# Tuning a minibinder against a hemoglobin-like protein

The target is a hemoglobin-like protein from Corynebacterium callunae.

Target sequence: MTVPENFYDAVGGEETFSLIVHRFYEQVRTDDILGPMYPPDDWEGAEQRLKMFLAQYWGGPSDYSEQRGHPRLRMRHAHFPIGVTAAQRWLELMDKAMQDVDITPEQHEAIWDHMLRVADMLINSNPDPHEKR

Starting minibinder: PFYLSEEEMREVRELLEALMPYIYRELGIFYPDLTVEDAVEAFRQGYPESLRVLKRVIEYEKKNMDEEKRRKAERLIELIDRILAAVAAQ

Folding the sequences together gives this model.
């Protein structure tokens, strides 16, 4: 009887998340909404950090916890809420990045639902300025 | 924009250091580079958008906390609410 140690191993580990994150950032680099939100000289760093986050979140290596607080990006995160338009575009590009990944529909749904939940928290914590009343 | 005393800001840092693993579980997807210092600065400056996000994430994560962490979460939320009320009163 072989049971994966955790969800990370079950979905293909680093190979799966590297593919998703790479496909995502290939799109982000040229996106008119998301592209300008990233430092133009650190795309490799952005890719590595998201990959490490996803790996750790799903039970893989804990490198993300060891690497957080990287000084280069501190000032850009002081106002860290994401707007509705940017959150929606983020999900759109991530949805495309996850197409045809070799995982089961249930595994795909688990990964996707986490992303949707966090996007919802961000959006509903800071509603559209026209709804601030 | 200084809404908390220096003693309260030291308390905020201690609470955040204890709670950041739970905060990272949620916010890391969109902000993989978020730091404790970013969160401390949100309290120091009274950034309402950042504080509302922190409050929502901490509330969601309470189900994953033991009793000690939940008490810390409730204290941090109290401090957030105080700042948000002060900002709204301007």
């Amino acid at each position: 009887m072989t049971v994966p140690e955790n969800f990370y191993d079950a979905v293909g580990g680093e190979e799966t998340f590297s593919l998703i994150v790479h496909r995502f950032y290939e799109q982000v680099r040229t996106d008119d909404i998301l592209g300008p939100m990233y430092p133009p000289d650190d795309w490799e760093g952005a890719e590595q950090r998201l990959k490490m986050f996803l790996a750790q979140y799903w039970g893989g290596p804990s490198d993300y916890s060891e690497q957080r607080g990287h000084p280069r990006l501190r000032m850009r995160h002081a106002h860290f809420p994401i707007g509705v338009t940017a959150a929606q575009r983020w999900l759109e590009l991530m949805d495309k990045a996850m197409q045809d990944v070799d995982i089961t529909p249930e595994q795909h749904e688990a990964i996707w639902d986490h992303m949707l939940r966090v996007a919802d928290m961000l959006i509903n914590s800071n509603p559209d300025p026209h709804e601030k009343r | 924009p200084f809404y908390l005393s220096e003693e309260e800001m030291r308390e905020v840092r201690e609470l955040l250091e204890a709670l950041m693993p739970y905060i990272y579980r949620e916010l890391g997807i969109f902000y993989p580079d978020l730091t404790v210092e970013d969160a401390v600065e949100a309290f120091r400056q009274g950034y309402p958008e950042s504080l509302r996000v922190l409050k929502r994430v901490i509330e969601y994560e309470k189900k994953n906390m033991d009793e000690e962490k939940r008490r810390k979460a409730e204290r941090l939320i109290e401090l957030i609410d105080r700042i948000l009320a002060a900002v709204a009163a301007q």

Every structure and every change in binding described here is a computational prediction, not a measurement.

## 1. T35→S

With T35→S, the design is expected to bind about as well as before, and the starting sequence remains the baseline. In this binder loop, threonine only grazes the target's G69, while serine, a methyl group smaller, rests against the target's R72. Neither contact seems to matter much.

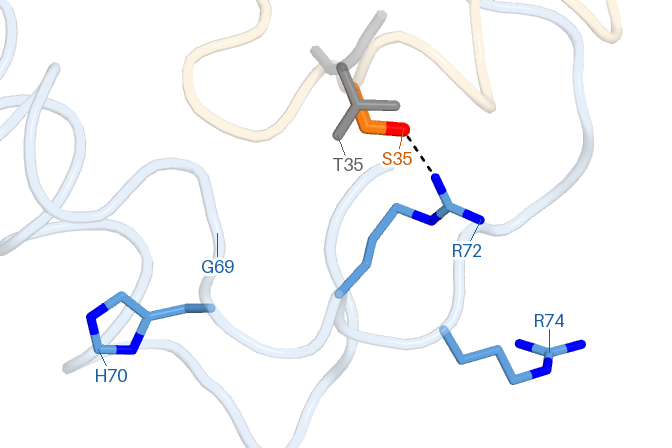
T35→S near the target's G69 and R72, with the old side chain in gray, the new one in orange and target residues in blue. Throughout, dashed lines are the polar contacts of just the one model drawn; the description keeps to bonds found in a majority of the models.

## 2. I29→E

The I29→E variant is expected to be a weaker binder, so it is set aside. Isoleucine, on the binder's first helix, sits in a pocket formed by the target's F53, L54, W90, M115 and V118. Glutamate keeps most of these neighbors and hydrogen bonds to the target's H114, but loses V118. One hydrogen bond probably cannot repay the cost of putting a charge in such oily surroundings.

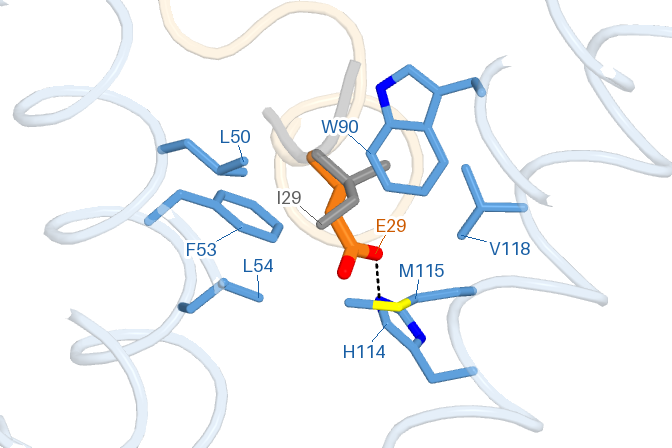
I29→E among the target's F53, L54, W90, H114, M115 and V118.

## 3. F30→I and Y31→T

Together, F30→I and Y31→T are expected to make a much weaker binder, and both are dropped. In the baseline, F30 ends the first helix against the target's I82, W90, V118, A119 and L122. The next binder residue, Y31, covers the target's F80 to I82 loop and hydrogen bonds to its backbone. The variant cannot be placed reliably on the target. Losing both rings likely removes too much nonpolar surface, though the blame cannot be divided.

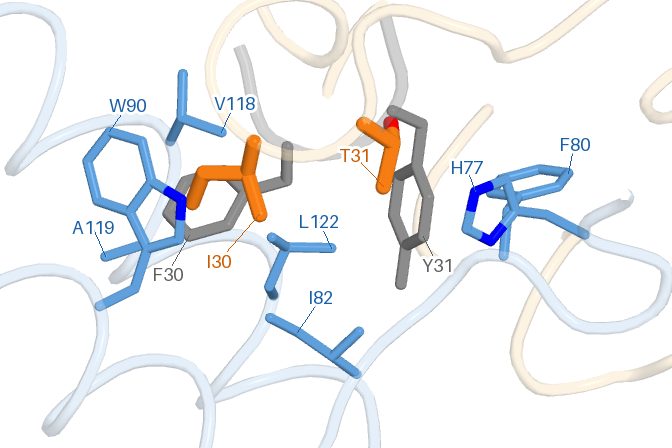
F30→I and Y31→T with the target's F80, I82, W90, V118 and L122.

## 4. E26→W

E26→W leaves the expected binding essentially unchanged, so the baseline stands. Glutamate on the first helix forms a salt bridge with the target's R117, whereas tryptophan lies against the target's V118 and M121. The new hydrophobic contact may roughly offset the lost charge pair and the contacts that slip elsewhere.

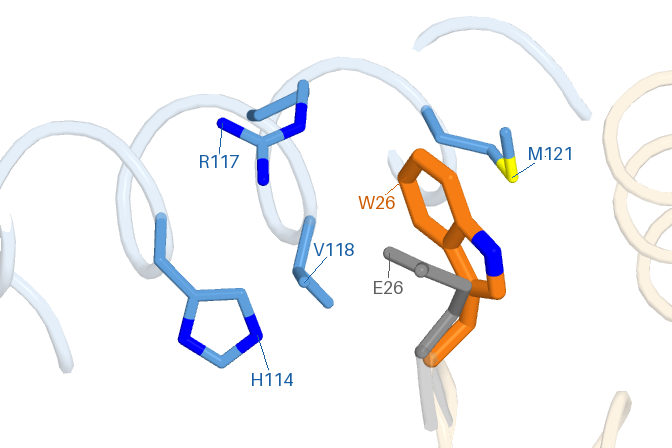
E26→W beside the target's R117, V118 and M121.

## 5. E49→R

E49→R is expected to give a much stronger binder, and it becomes the baseline. Glutamate, early in the binder's third helix, touches the target's P81 and N126. Arginine keeps both, hydrogen bonds to the target backbone at P81, I82 and L122, and engages the target's terminal R133.

The likely reason is that arginine is long and rich in hydrogen bond donors, so it can satisfy backbone carbonyls that an acidic side chain cannot.

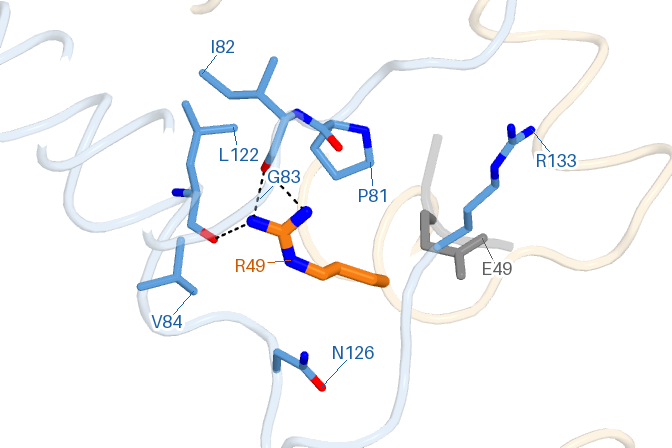
E49→R with the target's P81, I82, L122, N126 and R133.

## 6. I29→A

Shrinking the side chain with I29→A is expected to yield a weaker binder, so isoleucine stays. Alanine still meets the target's F53 and W90 but falls short of L54, H114, M115 and V118. It has the right nonpolar character, yet probably leaves much of the pocket empty.

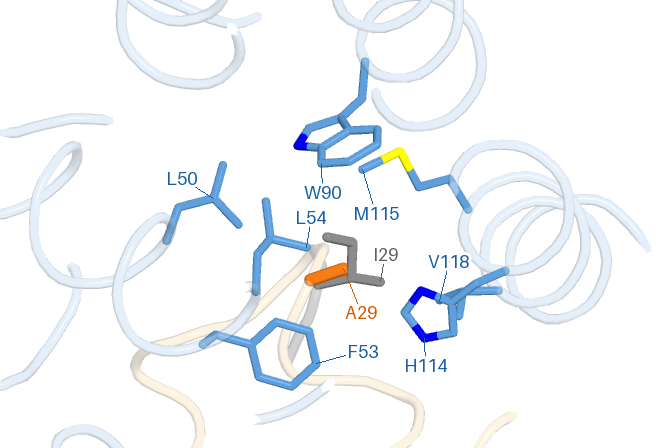
I29→A among the target's F53, L54, W90, H114, M115 and V118.

## 7. L27→F

The design carrying L27→F is expected to be a much weaker binder and is discarded. Leucine on the first helix leans on the target's F80, and phenylalanine reaches L122 as well. However, the binder's R49 loses its hydrogen bond to the L122 backbone, and the binder's Y24 and R25 pull away from the target's F53 and Y57. The larger ring may be nudging the interface out of position.

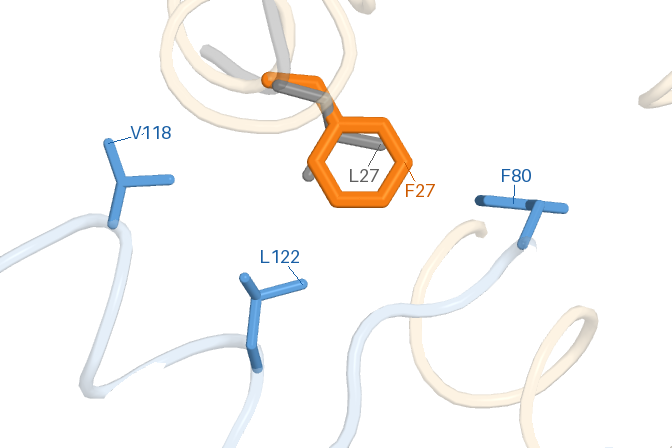
L27→F next to the target's F80, V118 and L122.

## 8. R49→M and V53→A

A weaker binder is expected from combining R49→M with V53→A, and neither is kept. Methionine touches the target's H79 and P81 but cannot reproduce arginine's hydrogen bonds. One turn along the third helix, valine meets the target's F80, P81 and L122, of which alanine retains only P81. Either loss could explain the result.

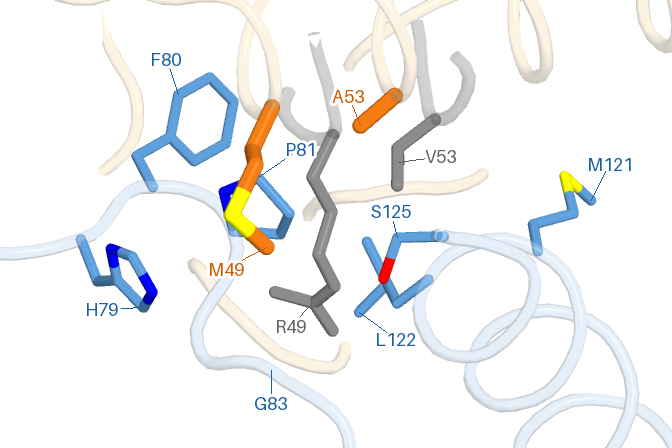
R49→M and V53→A near the target's H79, F80, P81 and L122.

## 9. F30→W

F30→W is expected to produce a much weaker binder, so phenylalanine remains. Tryptophan touches the same target residues: I82, A87, W90, V118, A119 and L122. Those contacts alone do not explain the drop. The bulkier ring may fit poorly and shift the binder, whose R56 and V57 lose contacts with the target's D120 and M121, and whose D33 ends up near the like-charged D42 of the target.

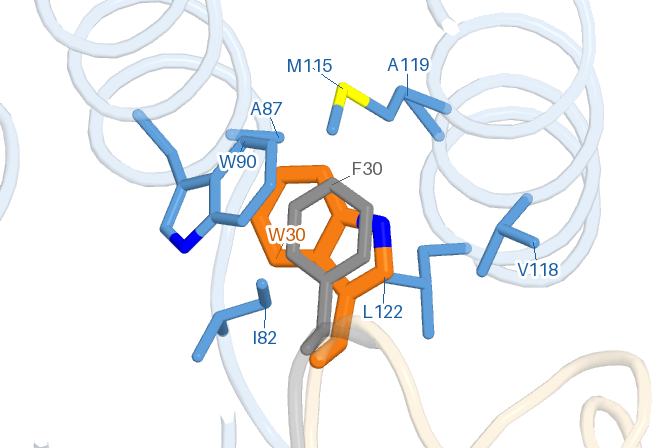
F30→W among the target's I82, A87, W90, V118, A119 and L122.

## 10. F30→H and D33→N

With F30→H and D33→N, the variant is expected to be a much weaker binder, and the baseline holds. No dependable bound arrangement emerges. Histidine brings a polar ring to a position that faces nonpolar side chains, while asparagine removes the charge that lets the binder's loop form a salt bridge with the target's R49. Both are plausible costs, and this variant cannot separate them.

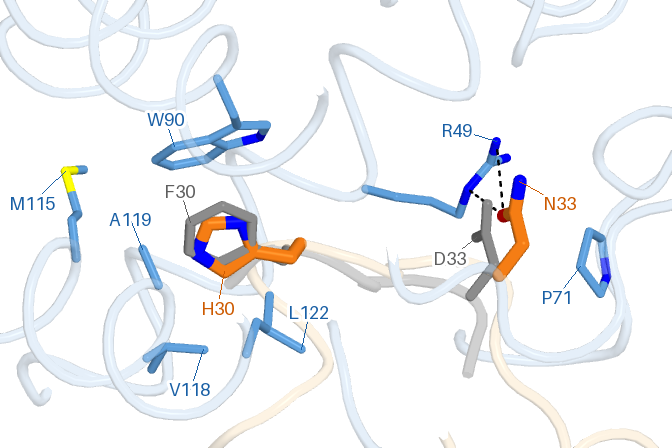
F30→H and D33→N with the target's R49, W90, V118 and L122.

## 11. I29→F

I29→F is expected to make a much weaker binder and is not carried forward. The ring keeps most of isoleucine's pocket contacts but misses the target's V118. Farther away, the binder's R49 and R56 lose hydrogen bonds to the target backbone. The pocket seems to need a particular shape, and extra hydrophobic bulk may disturb how the whole binder sits.

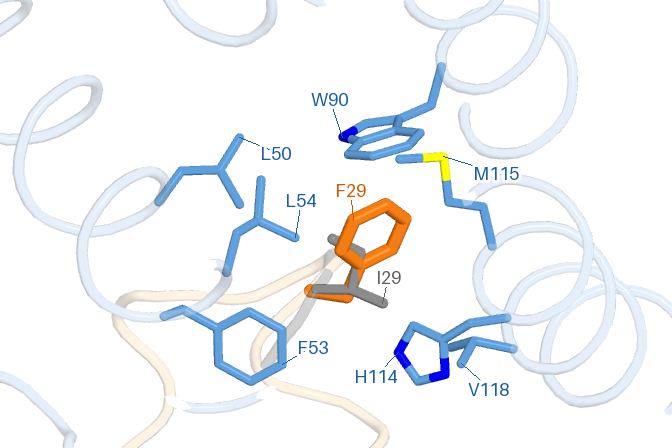
I29→F among the target's F53, L54, W90, H114, M115 and V118.

## 12. Y24→F and R52→H

The pairing of Y24→F and R52→H is expected to be a weaker binder, so both revert. On the first helix, phenylalanine keeps tyrosine's contact with the target's F53 and adds Y64 and R68. On the third, histidine still touches the target's S125 but gives up arginine's hydrogen bond to that backbone, its contact with P127 and its salt bridge with E131. These losses make R52→H the likelier cause, though it is not tested alone.

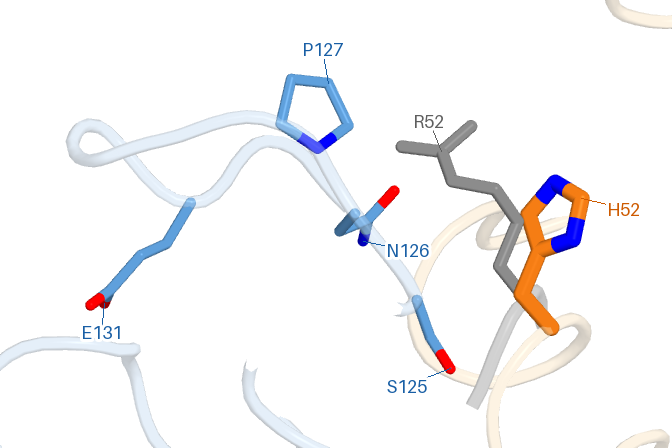
R52→H beside the target's S125, P127 and E131.

## 13. I29→T

For I29→T, the expectation is a much weaker binder, and isoleucine again stays. Threonine hydrogen bonds to the target's H114 and touches W90, but loses F53, L54, M115 and V118. It branches like isoleucine, yet is shorter and polar. Every replacement tried here loses V118, which suggests that the pocket rewards a close aliphatic fit.

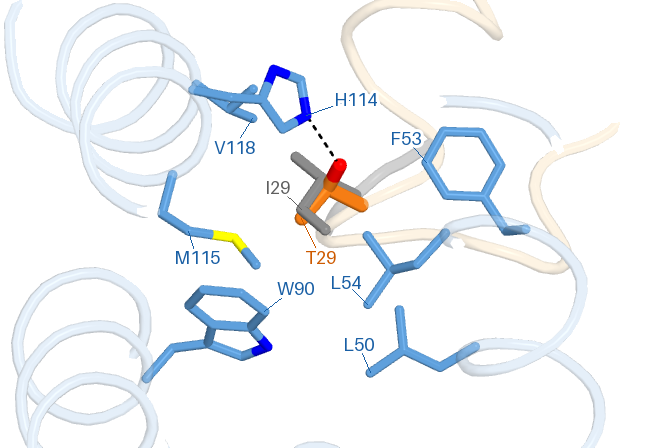
I29→T among the target's F53, L54, W90, H114, M115 and V118.

## 14. L27→K

L27→K is expected to leave a much weaker binder and is rejected. Leucine offers a compact nonpolar surface to the target's F80, while with lysine the modelling finds no convincing placement for the binder. A charge is probably unwelcome here. Since phenylalanine also fares poorly, both size and polarity appear to matter.

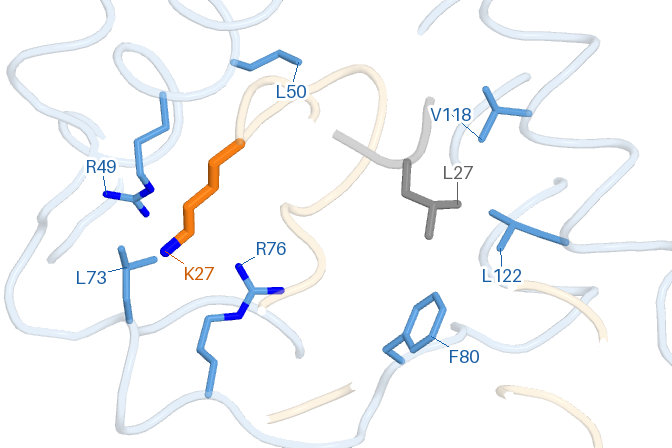
L27→K, laid onto the baseline's pose, near the target's F80, V118 and L122.

## 15. R25→F

The R25→F variant is expected to be a much weaker binder, so the baseline is unchanged. Both side chains extend from the first helix to the target's Y57. The binder's Y24 and F30 lose touch with the target's F53 and A87, but such modest changes do not readily explain so large a drop.

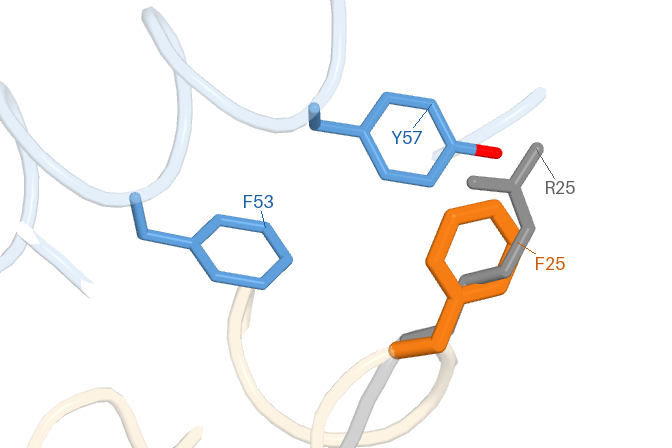
R25→F beside the target's F53 and Y57.

## 16. R52→Y and R56→Y

Introducing R52→Y and R56→Y is expected to give a much weaker binder, and both arginines are retained. From the third helix, they form salt bridges with the target's E131 and D120, respectively, and hydrogen bond to its backbone at S125, D120 and N124. The tyrosines merely rest on the target's S125 and M121. This stretch of the target probably favors flexible, positive partners, though each arginine's share is unknown.

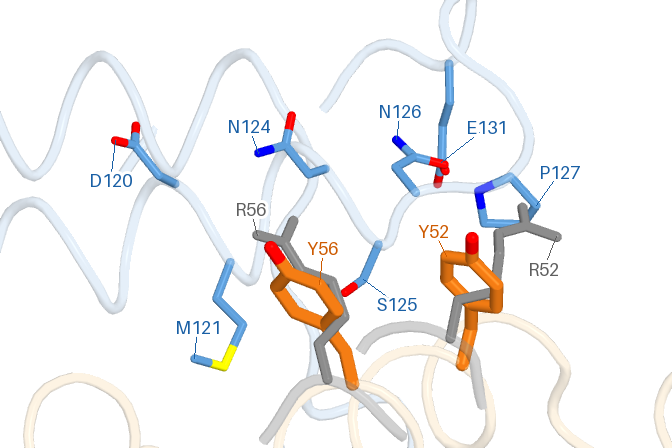
R52→Y and R56→Y with the target's D120, M121, N124, S125 and E131.

## 17. R49→D and V53→A

R49→D together with V53→A is expected to be a much weaker binder, and the pair is dropped. Aspartate touches the target's P81 and hydrogen bonds to N124, but arginine's backbone network disappears. Alanine only brushes the target's F80, M121 and L122.

Variant 8 shares this alanine and loses less against the same baseline, so aspartate looks less suitable than methionine. A short, negative side chain is plausibly a poor match for backbone carbonyls.

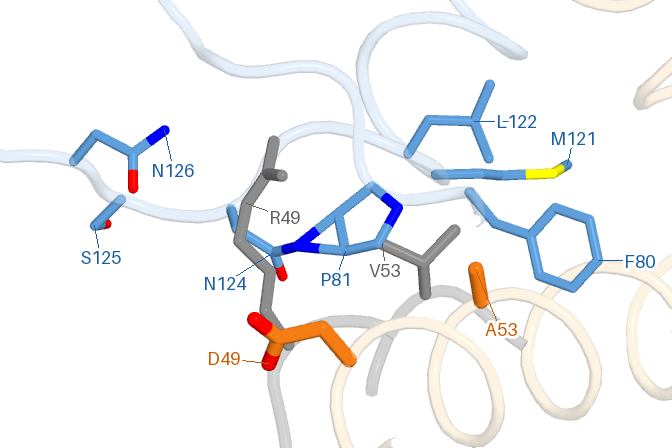
R49→D and V53→A near the target's F80, P81, L122 and N124.

## 18. Y31→F and Q45→R

With Y31→F and Q45→R, the design is expected to be a stronger binder, and both mutations join the baseline. Phenylalanine preserves tyrosine's contacts with the target's F80, P81, I82 and L122 but gives up the hydrogen bond to the I82 backbone. The binder's R49 also loses its bond to the target's P81 backbone. Position 45, on the second helix, has no lasting target contact as either residue.

The contacts do not explain the gain. Removing a hydroxyl from a nonpolar patch could help, but neither mutation can be credited alone.

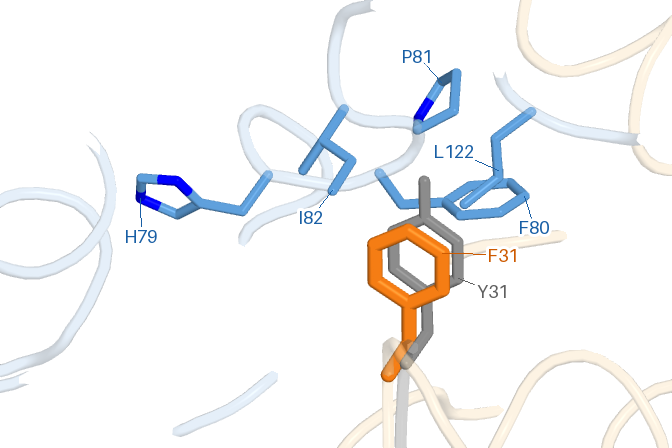
Y31→F against the target's H79, F80, P81, I82 and L122.

## 19. V53→I

V53→I is expected to make a stronger binder and is carried forward. Like valine, isoleucine meets the target's F80, P81 and L122, and its extra carbon probably fills the space between them better. Nearby, the binder's R56 gains a hydrogen bond to the target's S125, while the binder's S50 and Y60 lose contact with the target's F80 and M121.

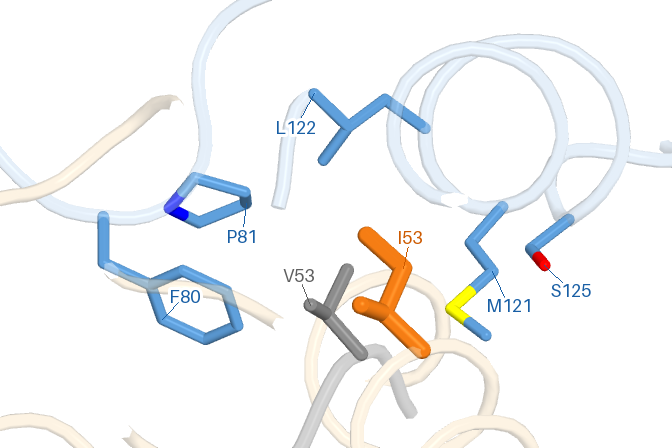
V53→I with the target's F80, P81, M121, L122 and S125.

## What this target wants from a binder

The best design overall is variant 19, which carries Y31→F, Q45→R, E49→R and V53→I. Its interface is modelled with confidence, and it is expected to be a much stronger binder than the starting design.

Final sequence: PFYLSEEEMREVRELLEALMPYIYRELGIFFPDLTVEDAVEAFRRGYPRSLRILKRVIEYEKKNMDEEKRRKAERLIELIDRILAAVAAQ

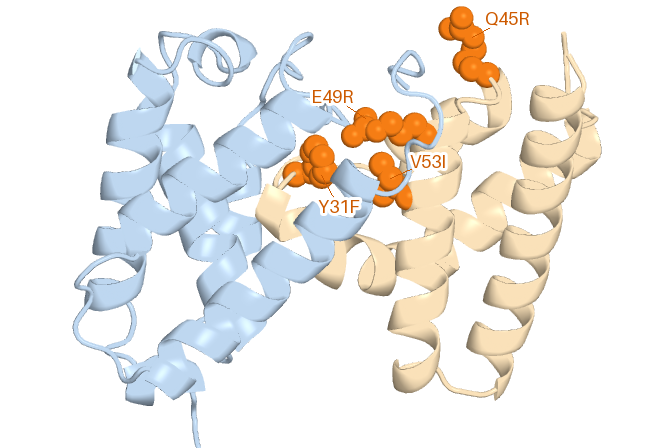
The final complex, with the target in pale blue, the binder in pale orange and side chains that differ from the start as orange spheres.

The predictions favor a closely fitted hydrophobic center. On the binder, that means isoleucine at 29 for the pocket around the target's F53, W90 and V118, and phenylalanine at 30 beside the target's I82 and L122. Around the target's F80, they favor leucine at binder position 27, an aromatic ring at 31 and isoleucine at 53.

Around that center, they favor arginines. The clearest case is binder position 49, which hydrogen bonds to the target backbone. Paired mutations also support keeping the binder's R52 and R56 opposite the target's E131 and D120, and the binder's R25 is worth keeping for less obvious reasons. Binder positions 26 and 35 tolerate the swaps tried.

The predictions argue against larger rings at binder positions 27, 29 and 30, charges at 27 and 29, a small or polar residue at 29, and an acid at 49. Touching more of the target, or adding a hydrogen bond, is not enough when the side chain fits its surroundings poorly.